# Shaping a minibinder against a DUF4440 protein

The starting design is a 75-residue minibinder built from strands, loops and a helix. Its target is a DUF4440 domain-containing protein from Actinomycetes, on which it has no reliably predicted placement.

Target sequence: MTGKDAMDLVDAERHLHAAQRCGDLDALDALLHPRVVGAGPDGALFTKADDLDTYRSGSLRILRLEEEAVTVRDEGKTGVTDLIATVEAIHDGTETVARLRYTRLWVHQDSRWRVIAATYAPR

Starting binder: MRKKRFYFLNFQFRGGGQTIYIDISDLGFDDDDLSNIRIFLRIMPQGNRNFTVHVYKYYDDDDEEEEEEEEVEVQ

This is the structural model for those sequences.
Amino acid sequence: MTGKDAMDLVDAERHLHAAQRCGDLDALDALLHPRVVGAGPDGALFTKADDLDTYRSGSLRILRLEEEAVTVRDEGKTGVTDLIATVEAIHDGTETVARLRYTRLWVHQDSRWRVIAATYAPR
Amino acid sequence: MRKKRFYFLNFQFRGGGQTIYIDISDLGFDDDDLSNIRIFLRIMPQGNRNFTVHVYKYYDDDDEEEEEEEEVEVQ
């Protein structure tokens, strides 16, 4: 295993969550692979465009996101993150609070980490 | 290594749901990188059982094209 590059996977996870909290579309665009696929608790699949549209439209606004039990596995070209987070959000005008488990597959290319697959579910 | 490896992720809803293929061939993965994909598949939340992820790889030689498809299925 060569040493870590300039931005390690822990930092990439932190950056992703900050972008989600702020609705930072440019940061989200940089952290999500163009071909990313995610799955929510109901099993519905969503693409990068779907995900960005929820922030762009304002239909999803994250008020608070607190991480716990973070596990990171960095293998150089790929990585896996697995964590529990308490998320307070407004979705389509309805405020919710949920404890969620996020599991992400990351790929590292061109000196950057990007999510290529993701799931989340109630914990 | 003189051959490229290609990997695809395939998301399928349980019960005959949607199947989506993710082409990751341009990411330069090798056999060791596949282990992280398998770890991801093993640790995915069990409460989200509406999809199955399949991983495919095959070989391609830039100087002489040669394709072999290998299917690795994990639930």

All structures and outcomes here come from computation, not from laboratory measurement. Each candidate is compared with the parent sequence, meaning the best design so far, and replaces it only if the prediction improves.

## 1. Positions 13 and 20

Mutating binder phenylalanine 13 to leucine and isoleucine 20 to threonine is predicted to be tolerated. In this candidate's model, Leu13 rests on target Gly43 and Thr20 on target Val37. These contacts from the binder's strands bring no clear gain, so neither mutation is kept.

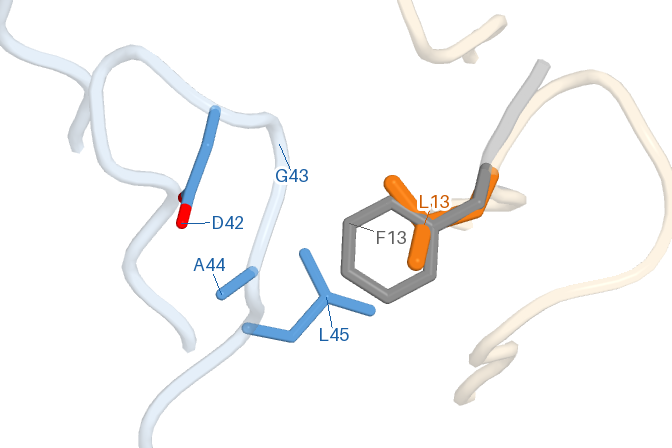
Phenylalanine 13 (old side chain, gray) to leucine (new, orange), with target Asp42 through Leu45 in blue. In every panel, a dashed line is a polar contact in that particular model; only those that persist from model to model count as bonds in the text.

## 2. Positions 23 and 48

With aspartate 23 to glutamate in the second strand and asparagine 48 to aspartate in a loop, predicted affinity is lower. Neither parent nor candidate docks reliably, so contacts cannot explain the decline.

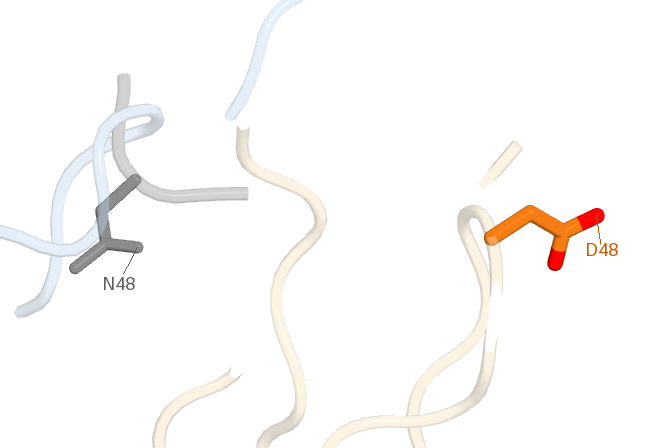
Asparagine 48 to aspartate, with the parent overlaid on the new pose and no target residue near enough to draw.

## 3. Position 40

Changing phenylalanine 40 to tyrosine is predicted to be damaging. This helix residue gains a hydroxyl group, but the binder's placement remains uncertain and offers no structural reason.

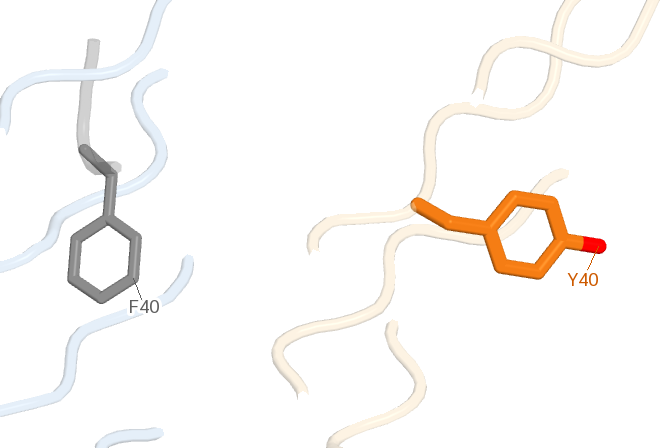
Phenylalanine 40 to tyrosine, with the parent overlaid on the new pose and no target residue within drawing range.

## 4. Position 37

Isoleucine 37 to phenylalanine, also in the helix, is predicted to destabilize the complex. Without a dependable pose, we cannot tell what the larger ring meets. The starting design remains the parent sequence.

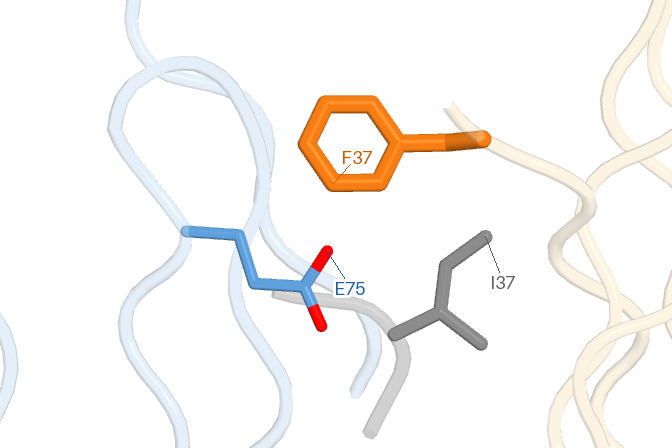
Isoleucine 37 to phenylalanine near target Glu75, with the parent overlaid on the new pose.

## 5. Position 36

On mutating asparagine 36 to methionine, the modelled interface improves. The binder now has a defined placement, with Met36 of its helix lying against target Arg73, Asp74, Glu75, Thr78, Gly79 and Val80.

Several of these residues are charged, yet their hydrocarbon portions can form a nonpolar surface with the valine. A long, flexible methionine probably covers it better than a short, polar asparagine. This candidate becomes the parent sequence.

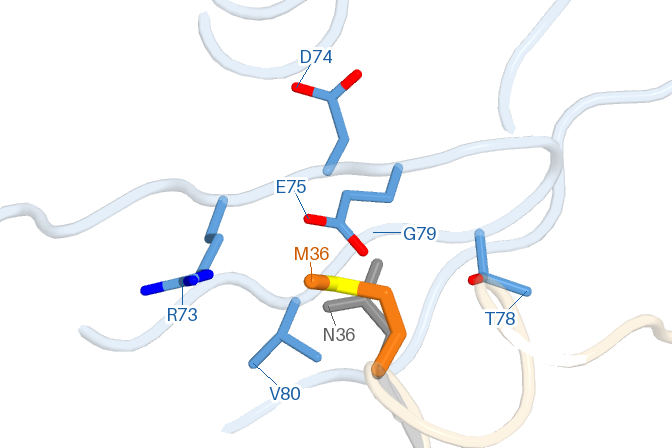
Asparagine 36 to methionine beside target Arg73, Asp74, Glu75, Thr78, Gly79 and Val80.

## 6. Position 51

Phenylalanine 51 to tyrosine lowers predicted affinity. In the parent, this loop residue touches target Ala39 and Thr119, whereas tyrosine retains only Ala39. Binder Gly16 also loses its backbone hydrogen bond with target Gly43, and binder Ile22 and Ile24 part from target Arg35 and Ile116, respectively. Accommodating the hydroxyl may shift the binder's strands.

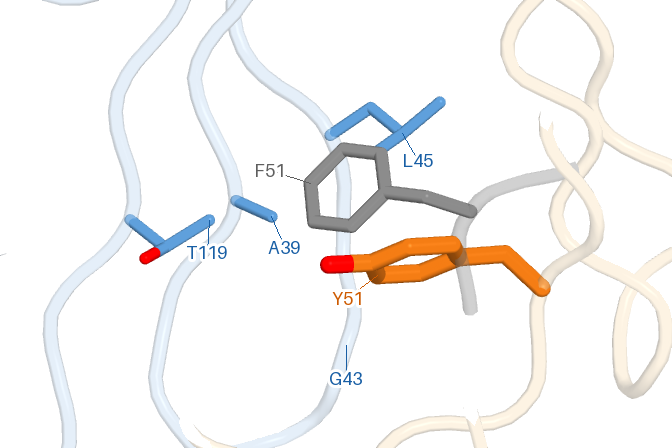
Phenylalanine 51 to tyrosine near target Ala39, Gly43, Leu45 and Thr119, with the parent overlaid on the new pose.

## 7. Position 33

Mutating aspartate 33 to glutamine is predicted to be damaging. Binder Asp33 forms a salt bridge with target Lys77 and hydrogen bonds to the backbone of Lys77 and Thr78, as well as to the Thr78 side chain. Glutamine merely leans on Lys77.

Elsewhere, binder Gly16 and Gly28 lose hydrogen bonds, and Met36 leaves target Asp74. A short carboxylate seems to suit this target turn better than a longer, neutral amide.

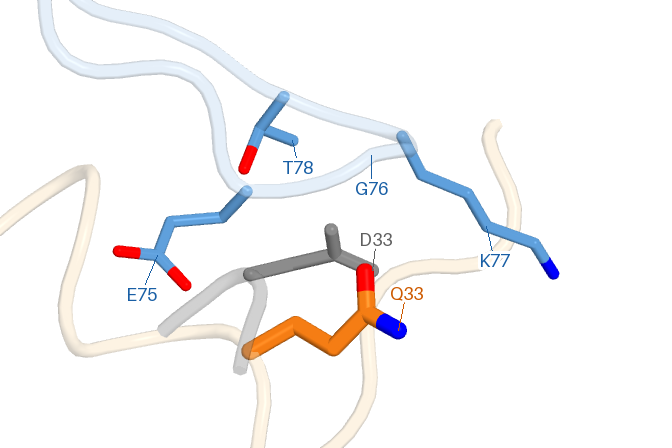
Aspartate 33 to glutamine beside target Glu75, Gly76, Lys77 and Thr78.

## 8. Position 51

Phenylalanine 51 to tryptophan leaves predicted affinity about the same and is not adopted. The larger ring keeps contact with both target Ala39 and Thr119, although binder Gly16 again loses its bond to target Gly43. Neither added bulk nor that lost bond alone, then, seems to explain the tyrosine result.

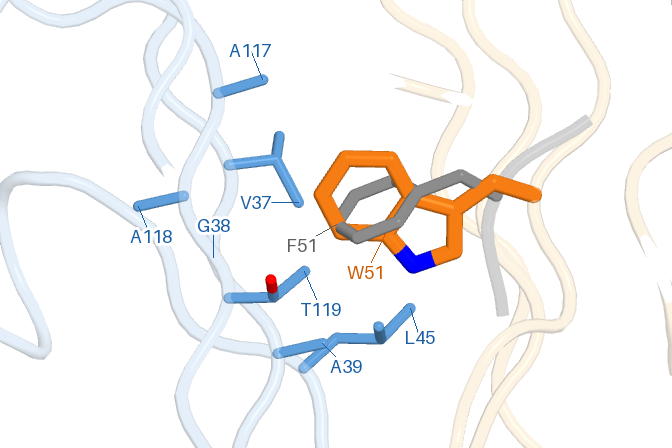
Phenylalanine 51 to tryptophan among target residues including Val37, Ala39, Leu45 and Thr119.

## 9. Position 47

Changing glycine 47 to threonine is predicted to be tolerated. Glycine at this end of the helix only grazes target Pro41, and threonine adds similarly faint contacts with target Gly43 and Ala121. Binder Met44 gains contact with target Thr103, but there is no net benefit and the parent sequence stands.

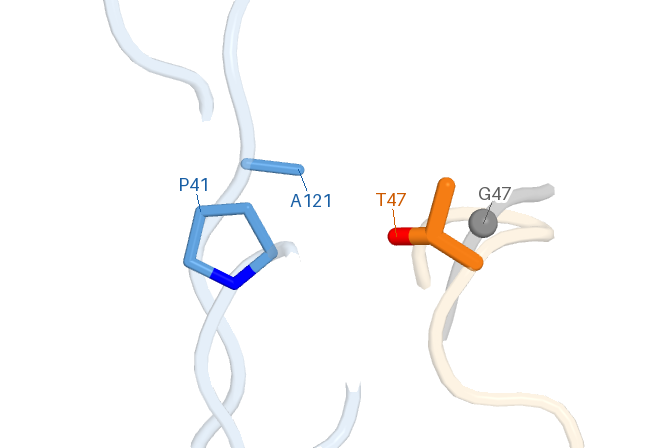
Glycine 47 to threonine near target Pro41 and Ala121.

## 10. Position 40

With phenylalanine 40 to alanine, the modelled interface deteriorates sharply. The parent's ring lies across target Thr103, Arg104, Leu105 and Ala117, while the candidate can no longer be placed reliably. A methyl group covers little of these strands, which suggests that the ring anchors the helix.

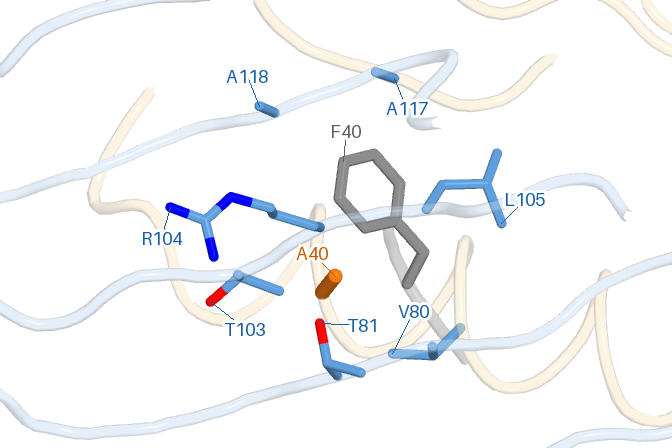
Phenylalanine 40 to alanine, overlaid on the parent's pose near target Thr103, Arg104, Leu105 and Ala117.

## 11. Position 36

Methionine 36 to arginine is predicted to destabilize the complex severely. The defined pose disappears, and with it the methionine's fit against the target patch that includes Arg73 and Val80. Although target Asp74 and Glu75 are acidic, this site apparently favors nonpolar packing, perhaps because burying a charge near Arg73 is costly.

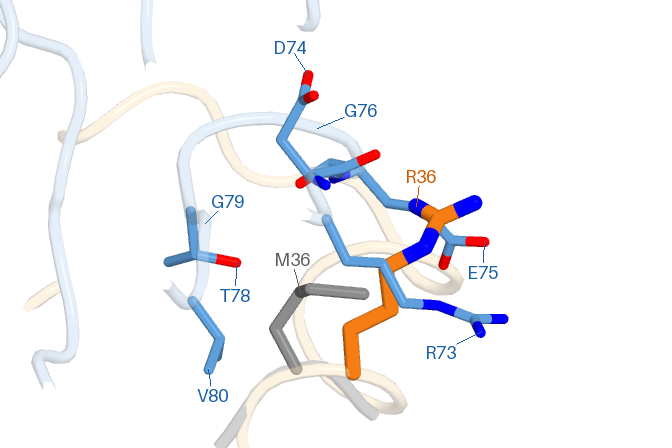
Methionine 36 to arginine, overlaid on the parent's pose near target Arg73, Asp74, Glu75 and Val80.

## 12. Position 11

Mutating phenylalanine 11 to leucine in the first strand is predicted to be advantageous, and the change is carried forward. Phenylalanine presses on target Leu105, which leucine hardly reaches. Meanwhile, binder Phe29 gains contact with target Lys77, and binder Ile24 loosens from target Ile116. The smaller residue may let the binder settle differently, but the contacts do not clearly explain the gain.

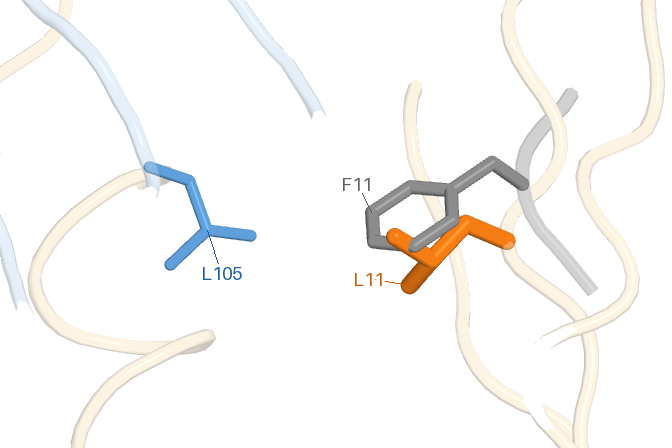
Phenylalanine 11 to leucine beside target Leu105.

## 13. Positions 13 and 22

Together, phenylalanine 13 to asparagine and isoleucine 22 to threonine give lower predicted affinity. Binder Phe13 covers target Val37, Leu45 and Ala117, while Ile22 meets target Val37 and Ile116. Asn13 instead touches Leu45 and hydrogen bonds to the backbone of target Gly43, and Thr22 bonds to that of target Arg35. The new bonds probably fail to repay the lost nonpolar packing, though the two effects cannot be separated.

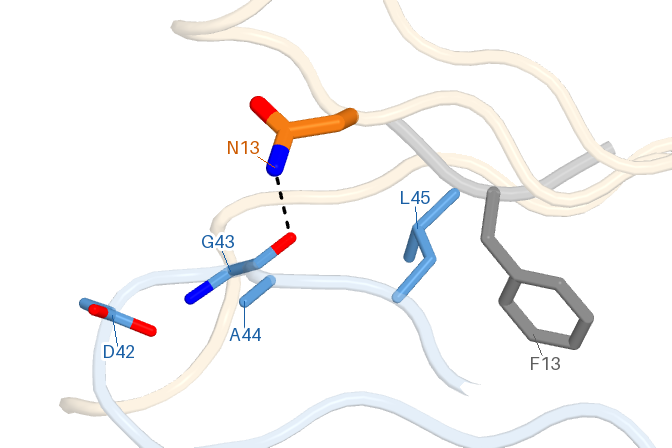
Phenylalanine 13 to asparagine near target Asp42 through Leu45, with the parent overlaid on the new pose.

## 14. Positions 24 and 29

Isoleucine 24 to valine with phenylalanine 29 to leucine is predicted to stabilize the complex, and both are kept. Binder Val24 sits against target Ile116, which isoleucine only brushes. Leu29 retains target Lys77 and Thr78 but gives up Val107.

The backbone of binder Leu27 gains a hydrogen bond to Lys77, and binder Ile39 reaches target Arg73. Smaller side chains may seat this loop better, despite binder Arg5 now approaching the like charge of Lys77.

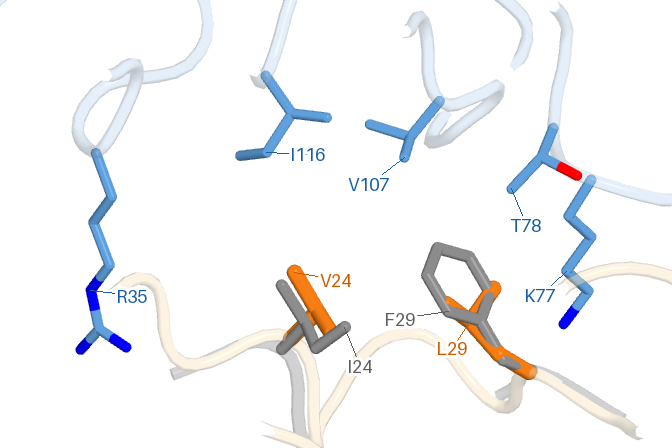
Isoleucine 24 to valine and phenylalanine 29 to leucine, with target Arg35, Lys77, Thr78, Val107 and Ile116.

## 15. Positions 20 and 51

With isoleucine 20 to lysine and phenylalanine 51 to leucine, predicted affinity is higher, giving a new parent sequence. Binder Lys20 preserves contact with target Val37 and Leu45 and adds Thr47, plausibly through its long hydrocarbon stem. Leu51 keeps target Ala39 but releases Gly43 and Thr119.

Target Ala117 now meets binder Ile22 instead of Phe13, and binder Asn48 loses a hydrogen bond to target Pro41. Neither mutation can be credited alone.

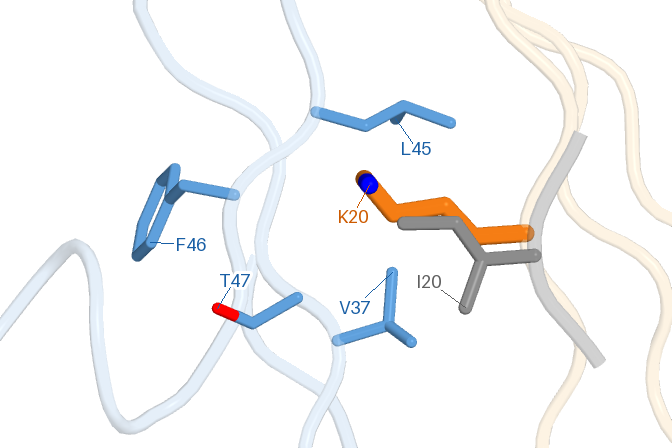
Isoleucine 20 to lysine beside target Val37, Leu45, Phe46 and Thr47.

## 16. Positions 12 and 44

Combining glutamine 12 to glutamate with methionine 44 to phenylalanine is predicted to be damaging. Binder position 12 makes no lasting target contact in either form, and both residues at 44 rest on target Thr119. The added charge or the rigid ring could be responsible, but the contacts do not tell us.

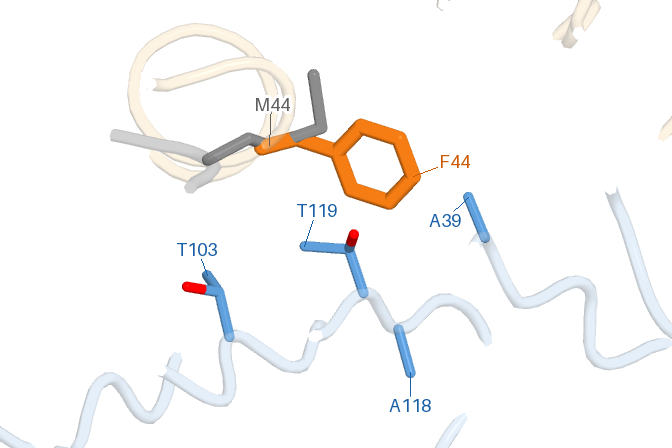
Methionine 44 to phenylalanine near target Ala39, Thr103, Ala118 and Thr119.

## 17. Positions 26 and 44

After aspartate 26 to tyrosine and methionine 44 to serine, predicted affinity is far lower. Binder position 26 trades a salt bridge with target Arg35 for a hydrogen bond to target His33. Ser44 still touches target Thr119 but has less surface to offer. Binder Gln18 also loses its packing and hydrogen bond with target Leu45. Lost charge pairing and reduced nonpolar coverage may both contribute.

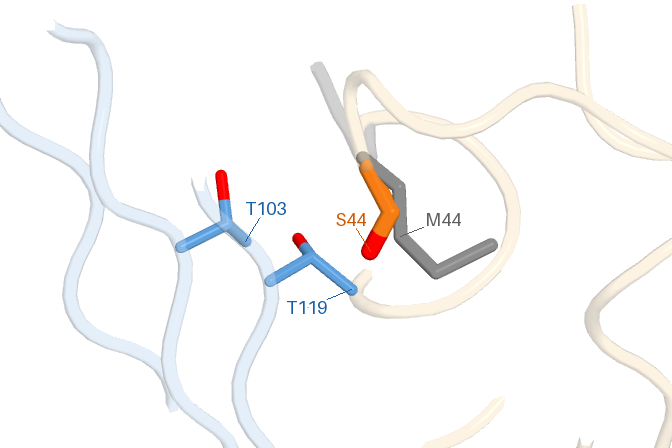
Methionine 44 to serine beside target Thr103 and Thr119.

## 18. Positions 45 and 48

Proline 45 to arginine with asparagine 48 to glutamine improves the modelled interface, and both enter the parent sequence. Binder Pro45 lies against target Arg101, Tyr120 and Ala121, whereas Arg45 has no consistent target partner. Asn48 only skims the target, but Gln48 hydrogen bonds to target Thr119 and the Gly40 backbone.

Binder Gln46 takes over from the Ile43 backbone in bonding to target Arg101, and binder Asn50 gains contact with target Asp42. Glutamine's longer reach may help, as may freeing the backbone from proline's constraint.

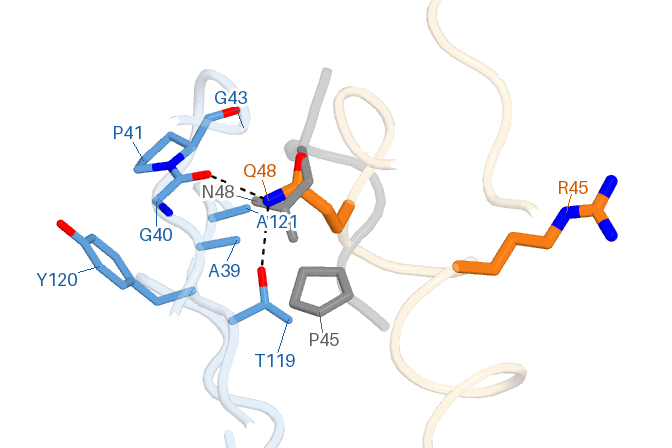
Proline 45 to arginine and asparagine 48 to glutamine, with target residues including Gly40, Thr119, Tyr120 and Ala121.

## 19. Positions 13 and 50

Mutating phenylalanine 13 to asparagine and asparagine 50 to glycine is predicted to be severely damaging. Binder position 13 exchanges packing on target Val37 and Leu45 for contact and a hydrogen bond with target Gly43. Gly50 loses the asparagine's bond to the target Pro41 backbone and its contact with Asp42.

Binder Gly16, Val24 and Leu29 lose contacts too, suggesting wider loosening. Both candidates carrying Asn13 fare poorly, although neither tests it alone.

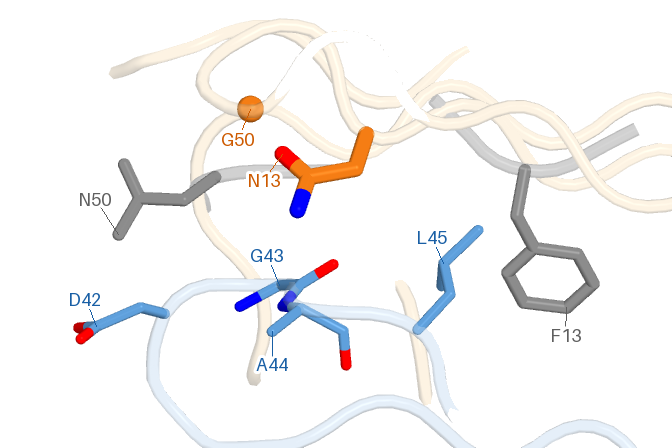
Phenylalanine 13 to asparagine and asparagine 50 to glycine near target Asp42 through Leu45, with the parent overlaid on the new pose.

## The resulting design

Candidate 18 is the best overall, with a confidently modelled interface and far higher predicted affinity than the start. It carries the new residues Leu11, Lys20, Val24, Leu29, Met36, Arg45, Gln48 and Leu51.

Final binder: MRKKRFYFLNLQFRGGGQTKYIDVSDLGLDDDDLSMIRIFLRIMRQGQRNLTVHVYKYYDDDDEEEEEEEEVEVQ

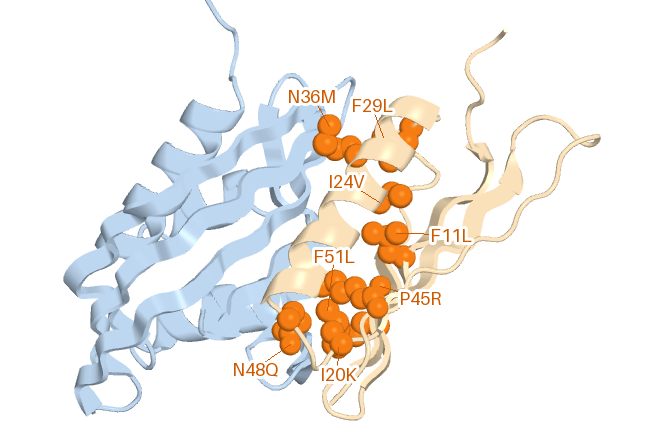
The final complex, with the target pale blue, the binder pale orange and side chains that differ from the start as orange spheres.

## What the target asks of a binder

The predictions favor a helix with substantial nonpolar side chains facing the target's strands. The clearest cases are binder Met36, on the patch around target Arg73 and Val80, and binder Phe40, over target Thr103, Leu105 and Ala117. Alongside them, binder Phe13, Lys20, Ile22 and Val24 cover target Val37, Leu45 and Ile116, although the evidence there comes from paired mutations.

Around this core, the models favor well-placed polar groups, above all a short acid at binder position 33 for target Lys77 and Thr78. Paired mutations also support binder Asp26 opposite target Arg35, and amides at 48 and 50 for the target backbone at Gly40 and Pro41. More bulk is not always preferred, since leucine replaces phenylalanine at binder positions 11, 29 and 51.

The predictions argue against arginine or asparagine at binder position 36, alanine at 40, glutamine at 33 and tyrosine at 51. Less conclusively, they disfavor small polar residues at 13, 22 and 44, even where these bring a new hydrogen bond.